# Fitting a nanobody to a charged loop of a SpoVT-AbrB domain

How can a binder grip a surface where acidic and basic side chains crowd around a few hydrophobic ones? Burying a charge costs its hydration, so covering the leucines and valine at this site means accommodating their polar neighbours too. The target was a SpoVT-AbrB domain-containing protein from Alphaproteobacteria, and the binder was a nanobody. Every structure and binding outcome described here was computed, and none was measured.

Target: MSAVISVRNGSVYLPAEVVQTYFPDIDAVIVLIRDDRLLVMPVHQATAGGCLLKLRNAKGDRVASARDVFLDQDRLDLIAEELPAHWISEQGALCAELPDQMQS

Starting nanobody: QVQLVESGGGLVQAGGSLRLSCAASGRTDSRSGMGWFRQAPGKEREFVAVVFVVDGDTDYAHSVKGRFTISRDNAKNTVYLQMNSLKPEDTAVYYCAVLDSVGGRPQYQYWGQGTQVTVSS

Here is the predicted structure of the unmutated complex.
Amino acid sequence: MSAVISVRNGSVYLPAEVVQTYFPDIDAVIVLIRDDRLLVMPVHQATAGGCLLKLRNAKGDRVASARDVFLDQDRLDLIAEELPAHWISEQGALCAELPDQMQS
Amino acid sequence: QVQLVESGGGLVQAGGSLRLSCAASGRTDSRSGMGWFRQAPGKEREFVAVVFVVDGDTDYAHSVKGRFTISRDNAKNTVYLQMNSLKPEDTAVYYCAVLDSVGGRPQYQYWGQGTQVTVSS
Repeated sequence: MSAVISVRNGSVYLPAEVVQTYFPDIDAVIVLIRDDRLLVMPVHQATAGGCLLKLRNAKGDRVASARDVFLDQDRLDLIAEELPAHWISEQGALCAELPDQMQS
Repeated sequence: QVQLVESGGGLVQAGGSLRLSCAASGRTDSRSGMGWFRQAPGKEREFVAVVFVVDGDTDYAHSVKGRFTISRDNAKNTVYLQMNSLKPEDTAVYYCAVLDSVGGRPQYQYWGQGTQVTVSS
């Protein structure tokens, strides 16, 4: 697993190297949560339910806001830095396992 | 559908300061940033500074770093360029521009008409 991504308060943060590798020529993504897995799927045009992949800086880091997706799963307050991610060819998406929110 | 209006240019002595403003109107929700470029007579337009919308991160051309500061006022949809320690080499028409993403590439898509800055020695 060579890719890492981050999640903060309903937004998905993609480092520039991840964008160059998995989202070349892409301005929008679909974000889904299934069975504690985050899926980020490139799309060529924003559609209903799609998120713009906005630039954060000159290095090419990007972010997609998906607050309603995280809220629907009661995960809006999740902060997870440097999550391992891998490409799933069968789904055409980048995938990361979401951590448990809290364990005492 | 974005209109940009620059202001604040003028004549100033070397070592002086000016503050440029750029007011944006129209649809801005897809915008990634706003920046400044300049063009001196007989030269190509060159990058000066940019501020990104999401985190407020900035970047500068080497020739102005430490002397110029870009900032943004979200409430007014306005970007500013504070120019300090001005030199005759800073003489140019200064243009405001909107940074967008087209086909996954950062591109400056909308431009203002420019404002003249003249720095006398």

Residues are numbered sequentially along each chain, without an antibody numbering scheme. The site included target loop residues D25–D27, L52 and K54–A58, plus strand residues R62 and V63. Each candidate was made from, and compared with, the working design, meaning the best one so far.

## The three CDRs around the site

The first candidate carried R31I, at a CDR1 arginine that only grazed target K54. It was predicted to weaken binding. The isoleucine found no steady partner, binder S32 lost its hold on target L55, and binder S101 lost its hydrogen bond to target D27. The replacement may have shifted the surrounding loop.

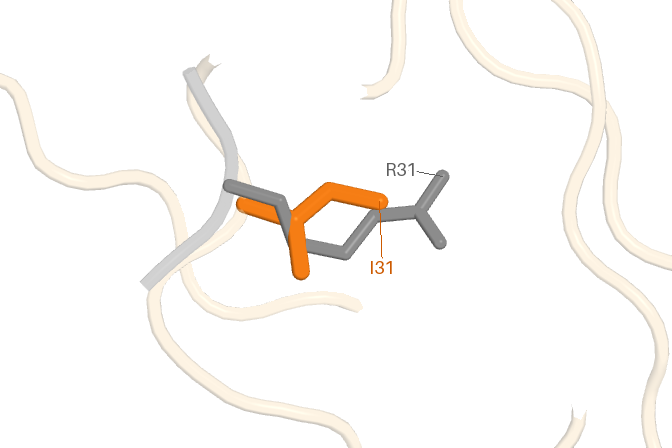
R31I is shown with the old side chain gray and the new one orange; target residues, blue in the close-ups, are too distant to appear here. Dashes in these pictures mark polar contacts in a single prediction; some don't hold up in repeat predictions, and the text doesn't count them.

In S32F+D57T+V102H, the CDR1 serine had packed on target L55 and hydrogen-bonded to its backbone, the CDR2 aspartate had rested on target N57, and the CDR3 valine had brushed target D27. Predicted binding weakened greatly, and no reliable complex emerged. Phenylalanine lacks serine's hydroxyl, but any of the three replacements could have been responsible.

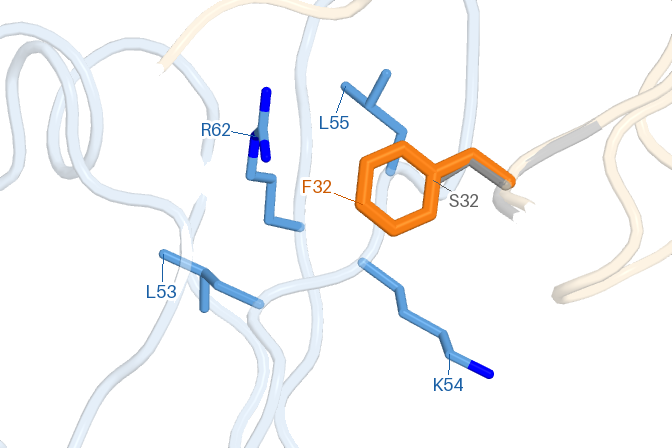
S32F is overlaid on the earlier design's pose, beside target L53, K54, L55 and R62.

G103N added a side chain to a CDR3 glycine whose backbone hydrogen-bonded to target D27. The prediction left binding essentially unchanged. That bond survived, as a main-chain contact can, and binder R105 gained a salt bridge to target D25 without evident benefit.

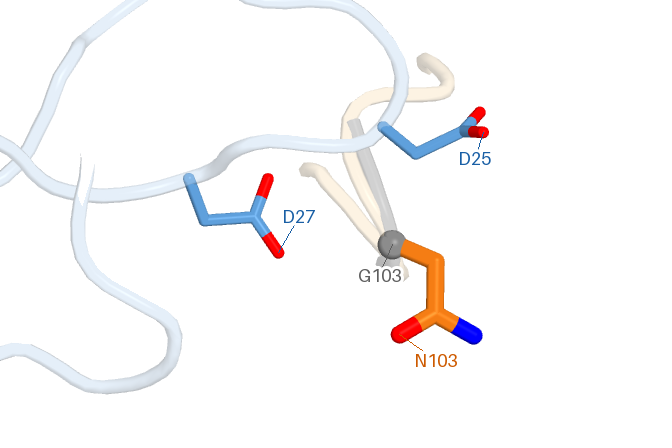
G103N is shown with target D25 and D27.

R31N+S32L+F52Y altered the light contact with target K54, the serine on target L55, and a CDR2 phenylalanine lying across target L55–A58. This candidate was predicted to weaken binding sharply. Its placement was uncertain, and the effects of enlarging two packed side chains could not be separated from that of removing the arginine.

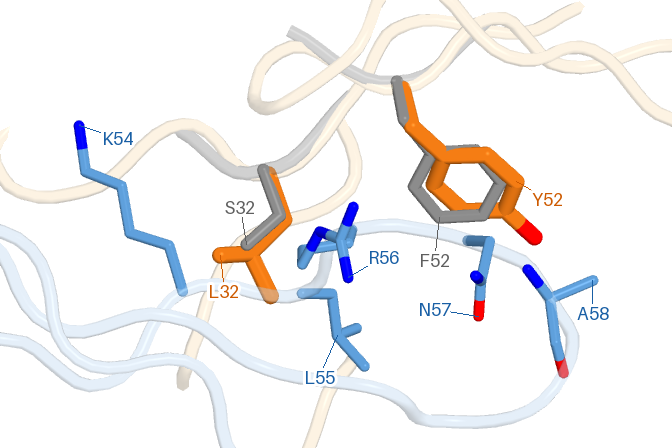
F52Y and S32L are superimposed on the earlier pose, with target K54 through A58.

## CDR3 and the charged patch

G104R replaced a glycine whose backbone hydrogen-bonded to target D27 and R62. A large loss of binding was predicted. The arginine packed on target D25 instead. Binder S101 gained a backbone bond to target R62 but lost its bond to D27, and binder S32 left target L55. Nearby acids might seem to invite arginine, but the turn probably depended on glycine's small size or backbone freedom.

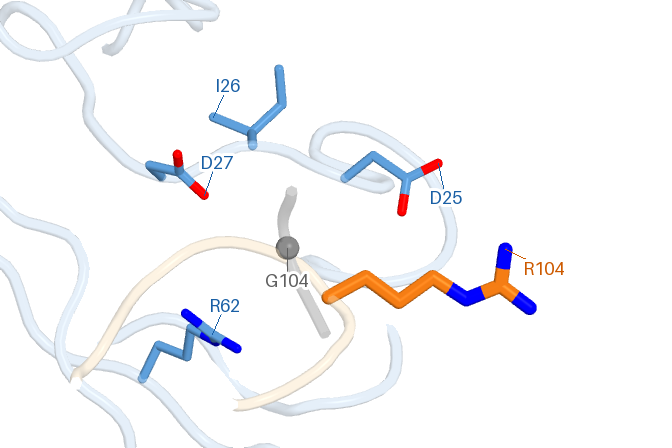
G104R is shown with target D25, I26, D27 and R62.

Binder S101, hydrogen-bonded to target D27 and R62, was the site of S101K. The lysine was predicted to weaken binding severely. It scarcely reached D27, and binder G104 lost its bond to that residue. A hydroxyl can both donate and accept hydrogen bonds, whereas lysine only donates and may have been repelled by target R62.

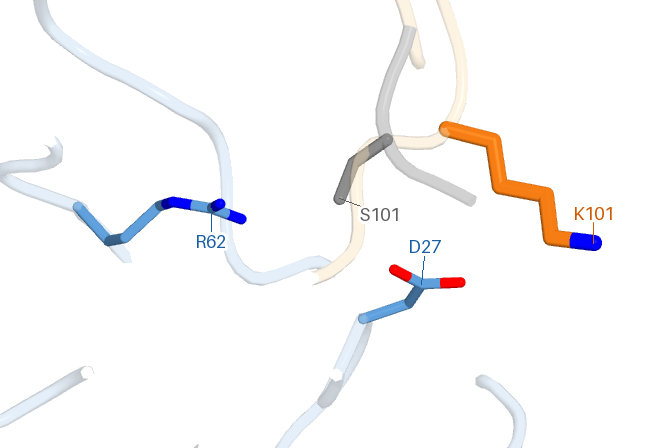
S101K is shown with target D27 and R62.

L99H+S101K+R105P changed the same serine, a leucine packed on target L55, and an arginine skimming target R62. Predicted binding was far weaker, with no dependable pose. The lysine alone could have accounted for this, so little was learned about its companions.

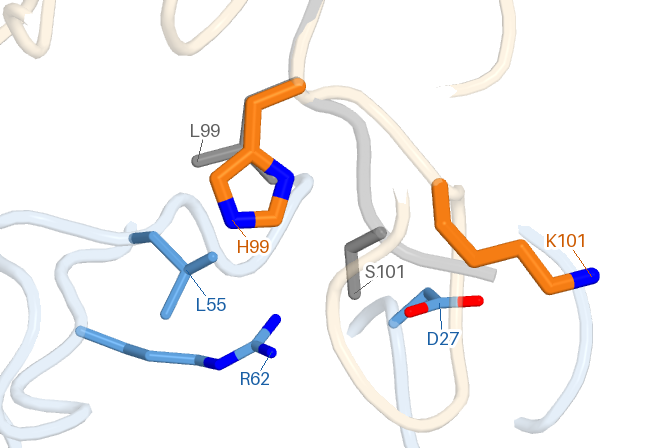
S101K and L99H are placed on the earlier pose, near target D27, L55 and R62.

S30L+G104S+R105H combined the glycine bonded to target D27 and R62 with two residues that lightly touched target L52 and R62, respectively. The combination was predicted to weaken binding. Binder L30 remained marginal, H105 had no steady partner, and S104 packed on and hydrogen-bonded to target D25. Binder S101 gained packing on target L55 as S32 lost it, and backbone bonds from binder S101 and G103 to target R62 displaced the S101 side-chain bonds. The rearranged network apparently fitted less well.

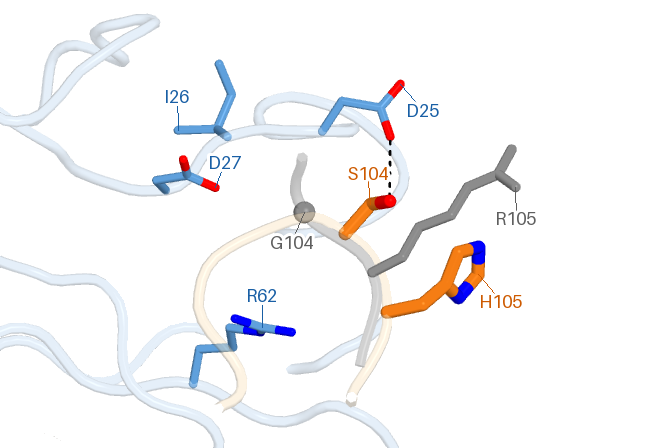
G104S and R105H are shown with target D25, I26, D27 and R62.

V54R+G103S+G104S replaced a CDR2 valine packed on target K54 and V63, along with both glycines bonded to target D27. Binding weakened drastically in the prediction, which gave no trustworthy arrangement. Charge repulsion from target K54 and a stiffer CDR3 were both plausible causes.

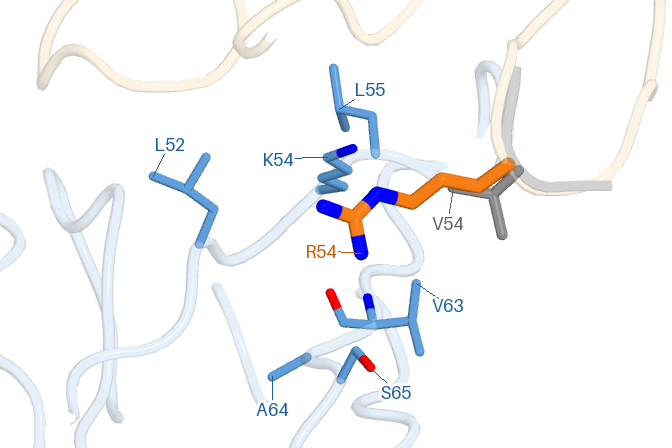
V54R is overlaid on the earlier pose among target L52, K54, L55, V63, A64 and S65.

## The CDR2 face and the CDR3 turn

F52W enlarged the ring that covered target L55, R56, N57 and A58. This was predicted to weaken binding greatly. No convincing complex remained, suggesting that the fit depended on phenylalanine's particular shape.

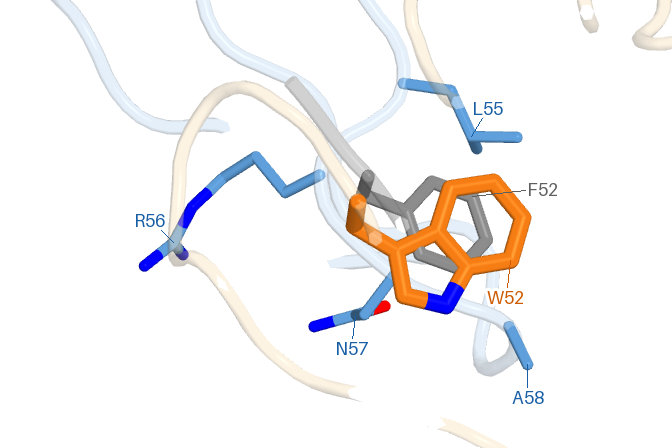
F52W is shown with target L55, R56, N57 and A58.

D55S removed the CDR2 carboxylate that formed a salt bridge with target R56. Much weaker binding was predicted, and the nanobody could not be placed reliably. Serine is shorter and uncharged, so the result pointed to that ion pair as an anchor.

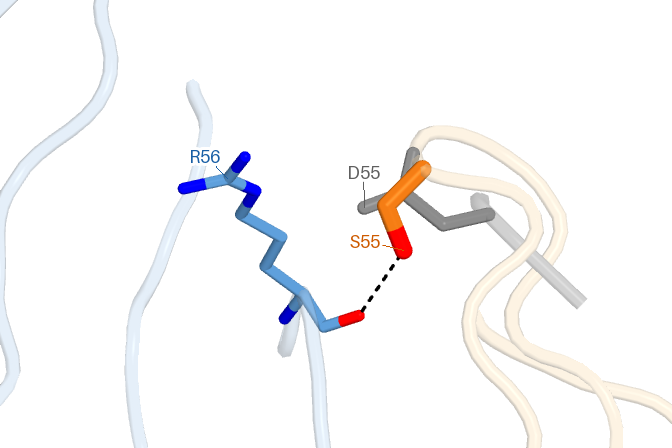
D55S is shown with target R56.

G104S was then tried alone, at the glycine bonded to target D27 and R62. It was predicted to weaken binding. The serine hydrogen-bonded to target D25, and binder S101 and G103 made backbone bonds to target R62, while S101 lost its original hydrogen bonds. Even a small side chain seemed to redirect this turn, which could explain much of the S30L+G104S+R105H result.

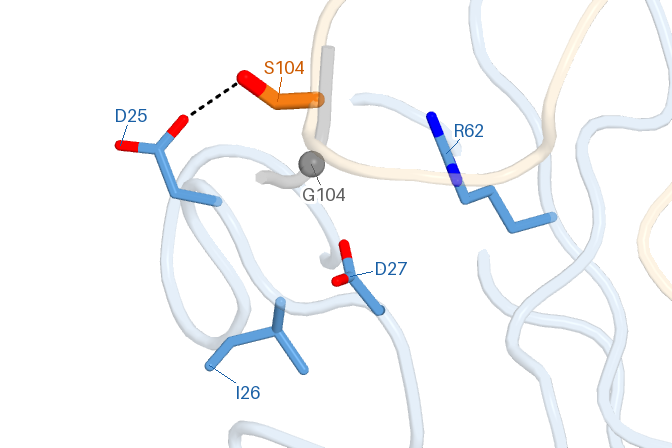
G104S is shown with target D25, I26, D27 and R62.

S30Y+V54F+G103R enlarged the serine near target L52, the valine on target K54 and V63, and the glycine bonded to target D27. Predicted binding stayed about level, so the starting nanobody remained the working design. Binder Y30 packed on target L52, F54 on target Y13 and V63, and R103 kept the backbone bond. There appeared to be room for this bulk, though gains and losses might have cancelled.

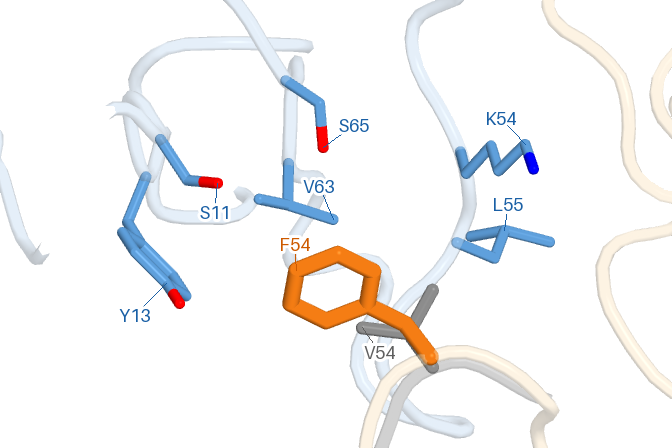
V54F is shown with target S11, Y13, K54, L55, V63 and S65.

## CDR1 and the neighbouring loops

S32D put a carboxylate at the serine that packed on target L55 and bonded to its backbone. It was predicted to strengthen binding and became the working design. Both contacts persisted, although binder S101 lost its bond to target D27. The contacts alone did not explain the gain. Aspartate may have been a better hydrogen-bond acceptor, or its charge may have suited nearby target K54 and R62.

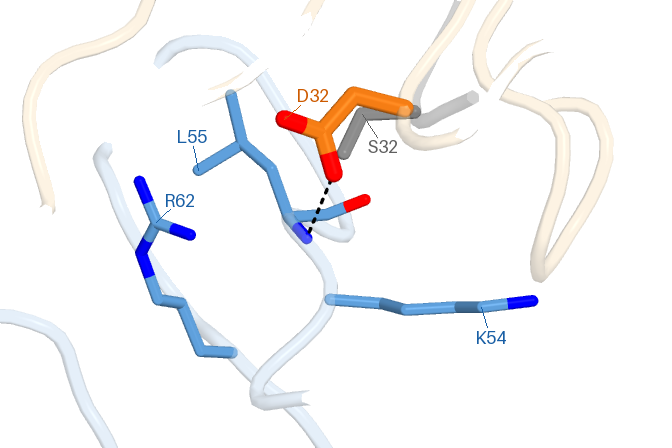
S32D is shown with target K54, L55 and R62.

S30I+D100I+G103R changed two residues that had no steady target contact in this working design, plus the glycine bonded to target D27. The prediction showed stronger binding, and all three replacements were carried forward. Binder I30 grazed target K54, I100 stayed out of contact, and R103 retained the backbone bond. Binder D29 gained a backbone hydrogen bond to target K54. A better-seated CDR1 was a possible reason, but no single replacement could be credited.

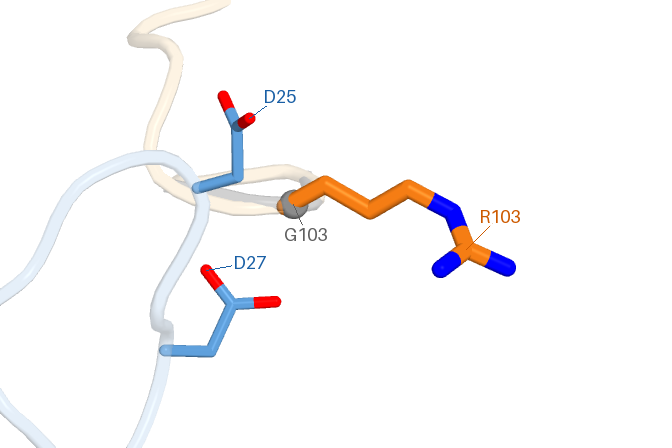
G103R is shown with target D25 and D27.

I30T+F52L+D59P altered the isoleucine beside target K54, the ring across target L55–A58, and a CDR2 aspartate packed on target A58. Together they were predicted to weaken binding heavily, leaving no credible pose. Loss of the ring was one suspect, and proline's constraint on the backbone was another.

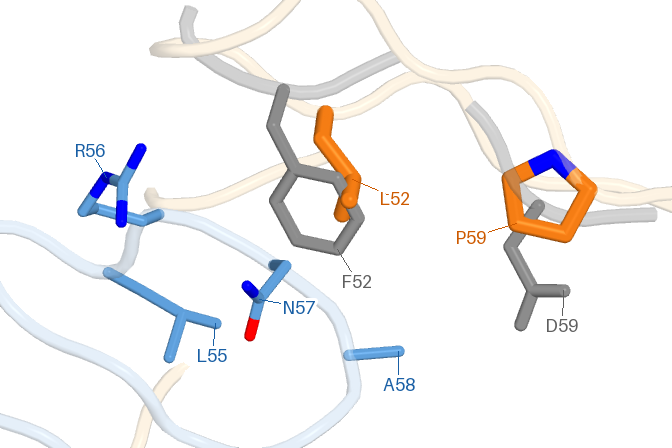
F52L and D59P are shown with target L55, R56, N57 and A58.

R31I was tried again, now that binder R31 made a backbone hydrogen bond to target K54. Predicted binding hardly changed, and the replacement was not kept. Isoleucine preserved that bond. The contrast with the first candidate suggested that the revised loops depended less on the arginine side chain.

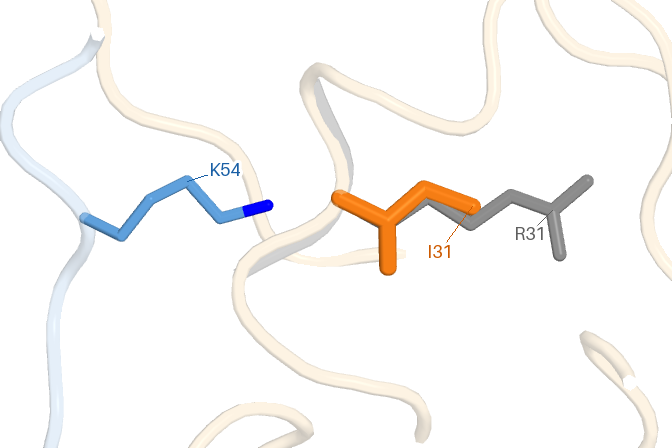
R31I is shown with target K54.

Q107E introduced a charge at a CDR3 residue with no steady target contact. No appreciable change in binding was predicted, and the working design stood. The glutamate also lacked a partner, probably because it lay outside the interface.

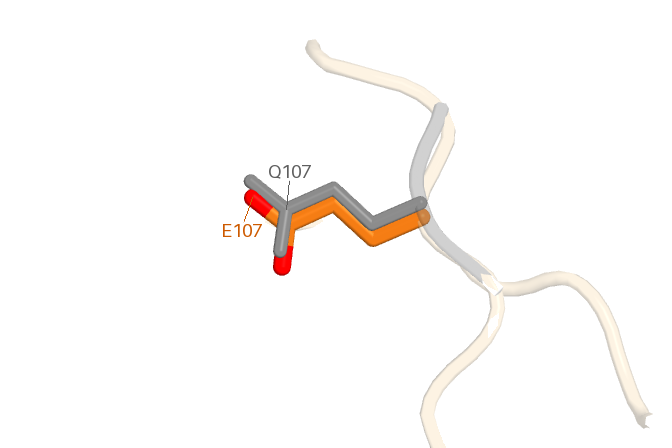
Q107E is shown, with no target residue near enough to be drawn.

S101A removed the hydroxyl from the serine still hydrogen-bonded to target R62. The replacement was predicted to weaken binding. Alanine only brushed target D27, and binder D29 and D32 lost their hydrogen bonds to target K54 and L55. As with lysine, losing the serine seemed to loosen contacts beyond its own.

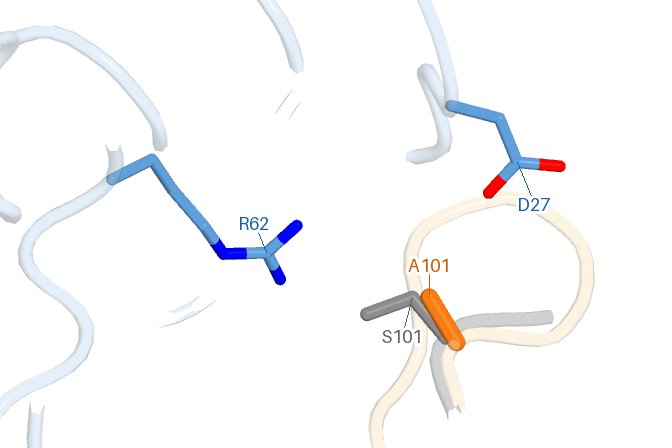
S101A is shown with target D27 and R62.

## What the target wanted from a binder

The best design carried S30I+S32D+D100I+G103R. It was predicted to bind much more strongly than the starting nanobody, with a confidently modelled interface that also included a salt bridge from binder R105 to target D25.

Final nanobody: QVQLVESGGGLVQAGGSLRLSCAASGRTDIRDGMGWFRQAPGKEREFVAVVFVVDGDTDYAHSVKGRFTISRDNAKNTVYLQMNSLKPEDTAVYYCAVLISVRGRPQYQYWGQGTQVTVSS

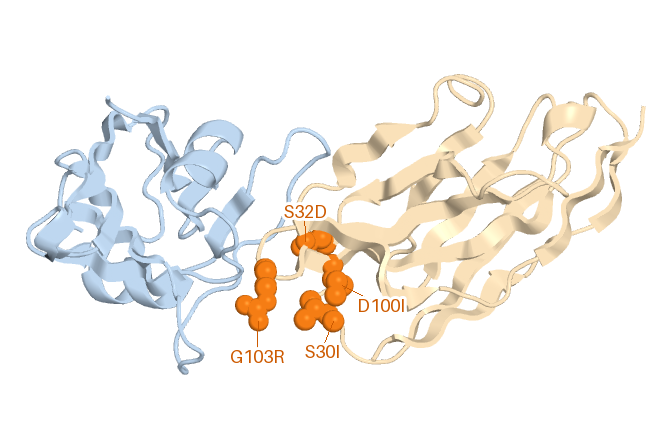
The final complex has the target in pale blue, the binder in pale orange and the replaced side chains as orange spheres.

The predictions favored a close fit along target K54–A58. On the binder, this meant phenylalanine at 52, an acid at 55 facing target R56, and aspartate over serine at 32 against target L55. Backbone bonds from binder 29 and 31 reached target K54, and a hydrophobic side chain at binder 54 covered target V63. Against target D27 and R62, the predictions favored serine at binder 101 and glycine at 104, while binder 103, which bonded through its backbone, accepted larger polar residues.

They argued against tryptophan at binder 52, removing the charge at 55, losing the hydroxyl at 101, or adding a side chain at 104. Bulky hydrophobic residues at binder 32 also fared poorly, though only in combinations. New contacts did not compensate when the existing ones were disturbed.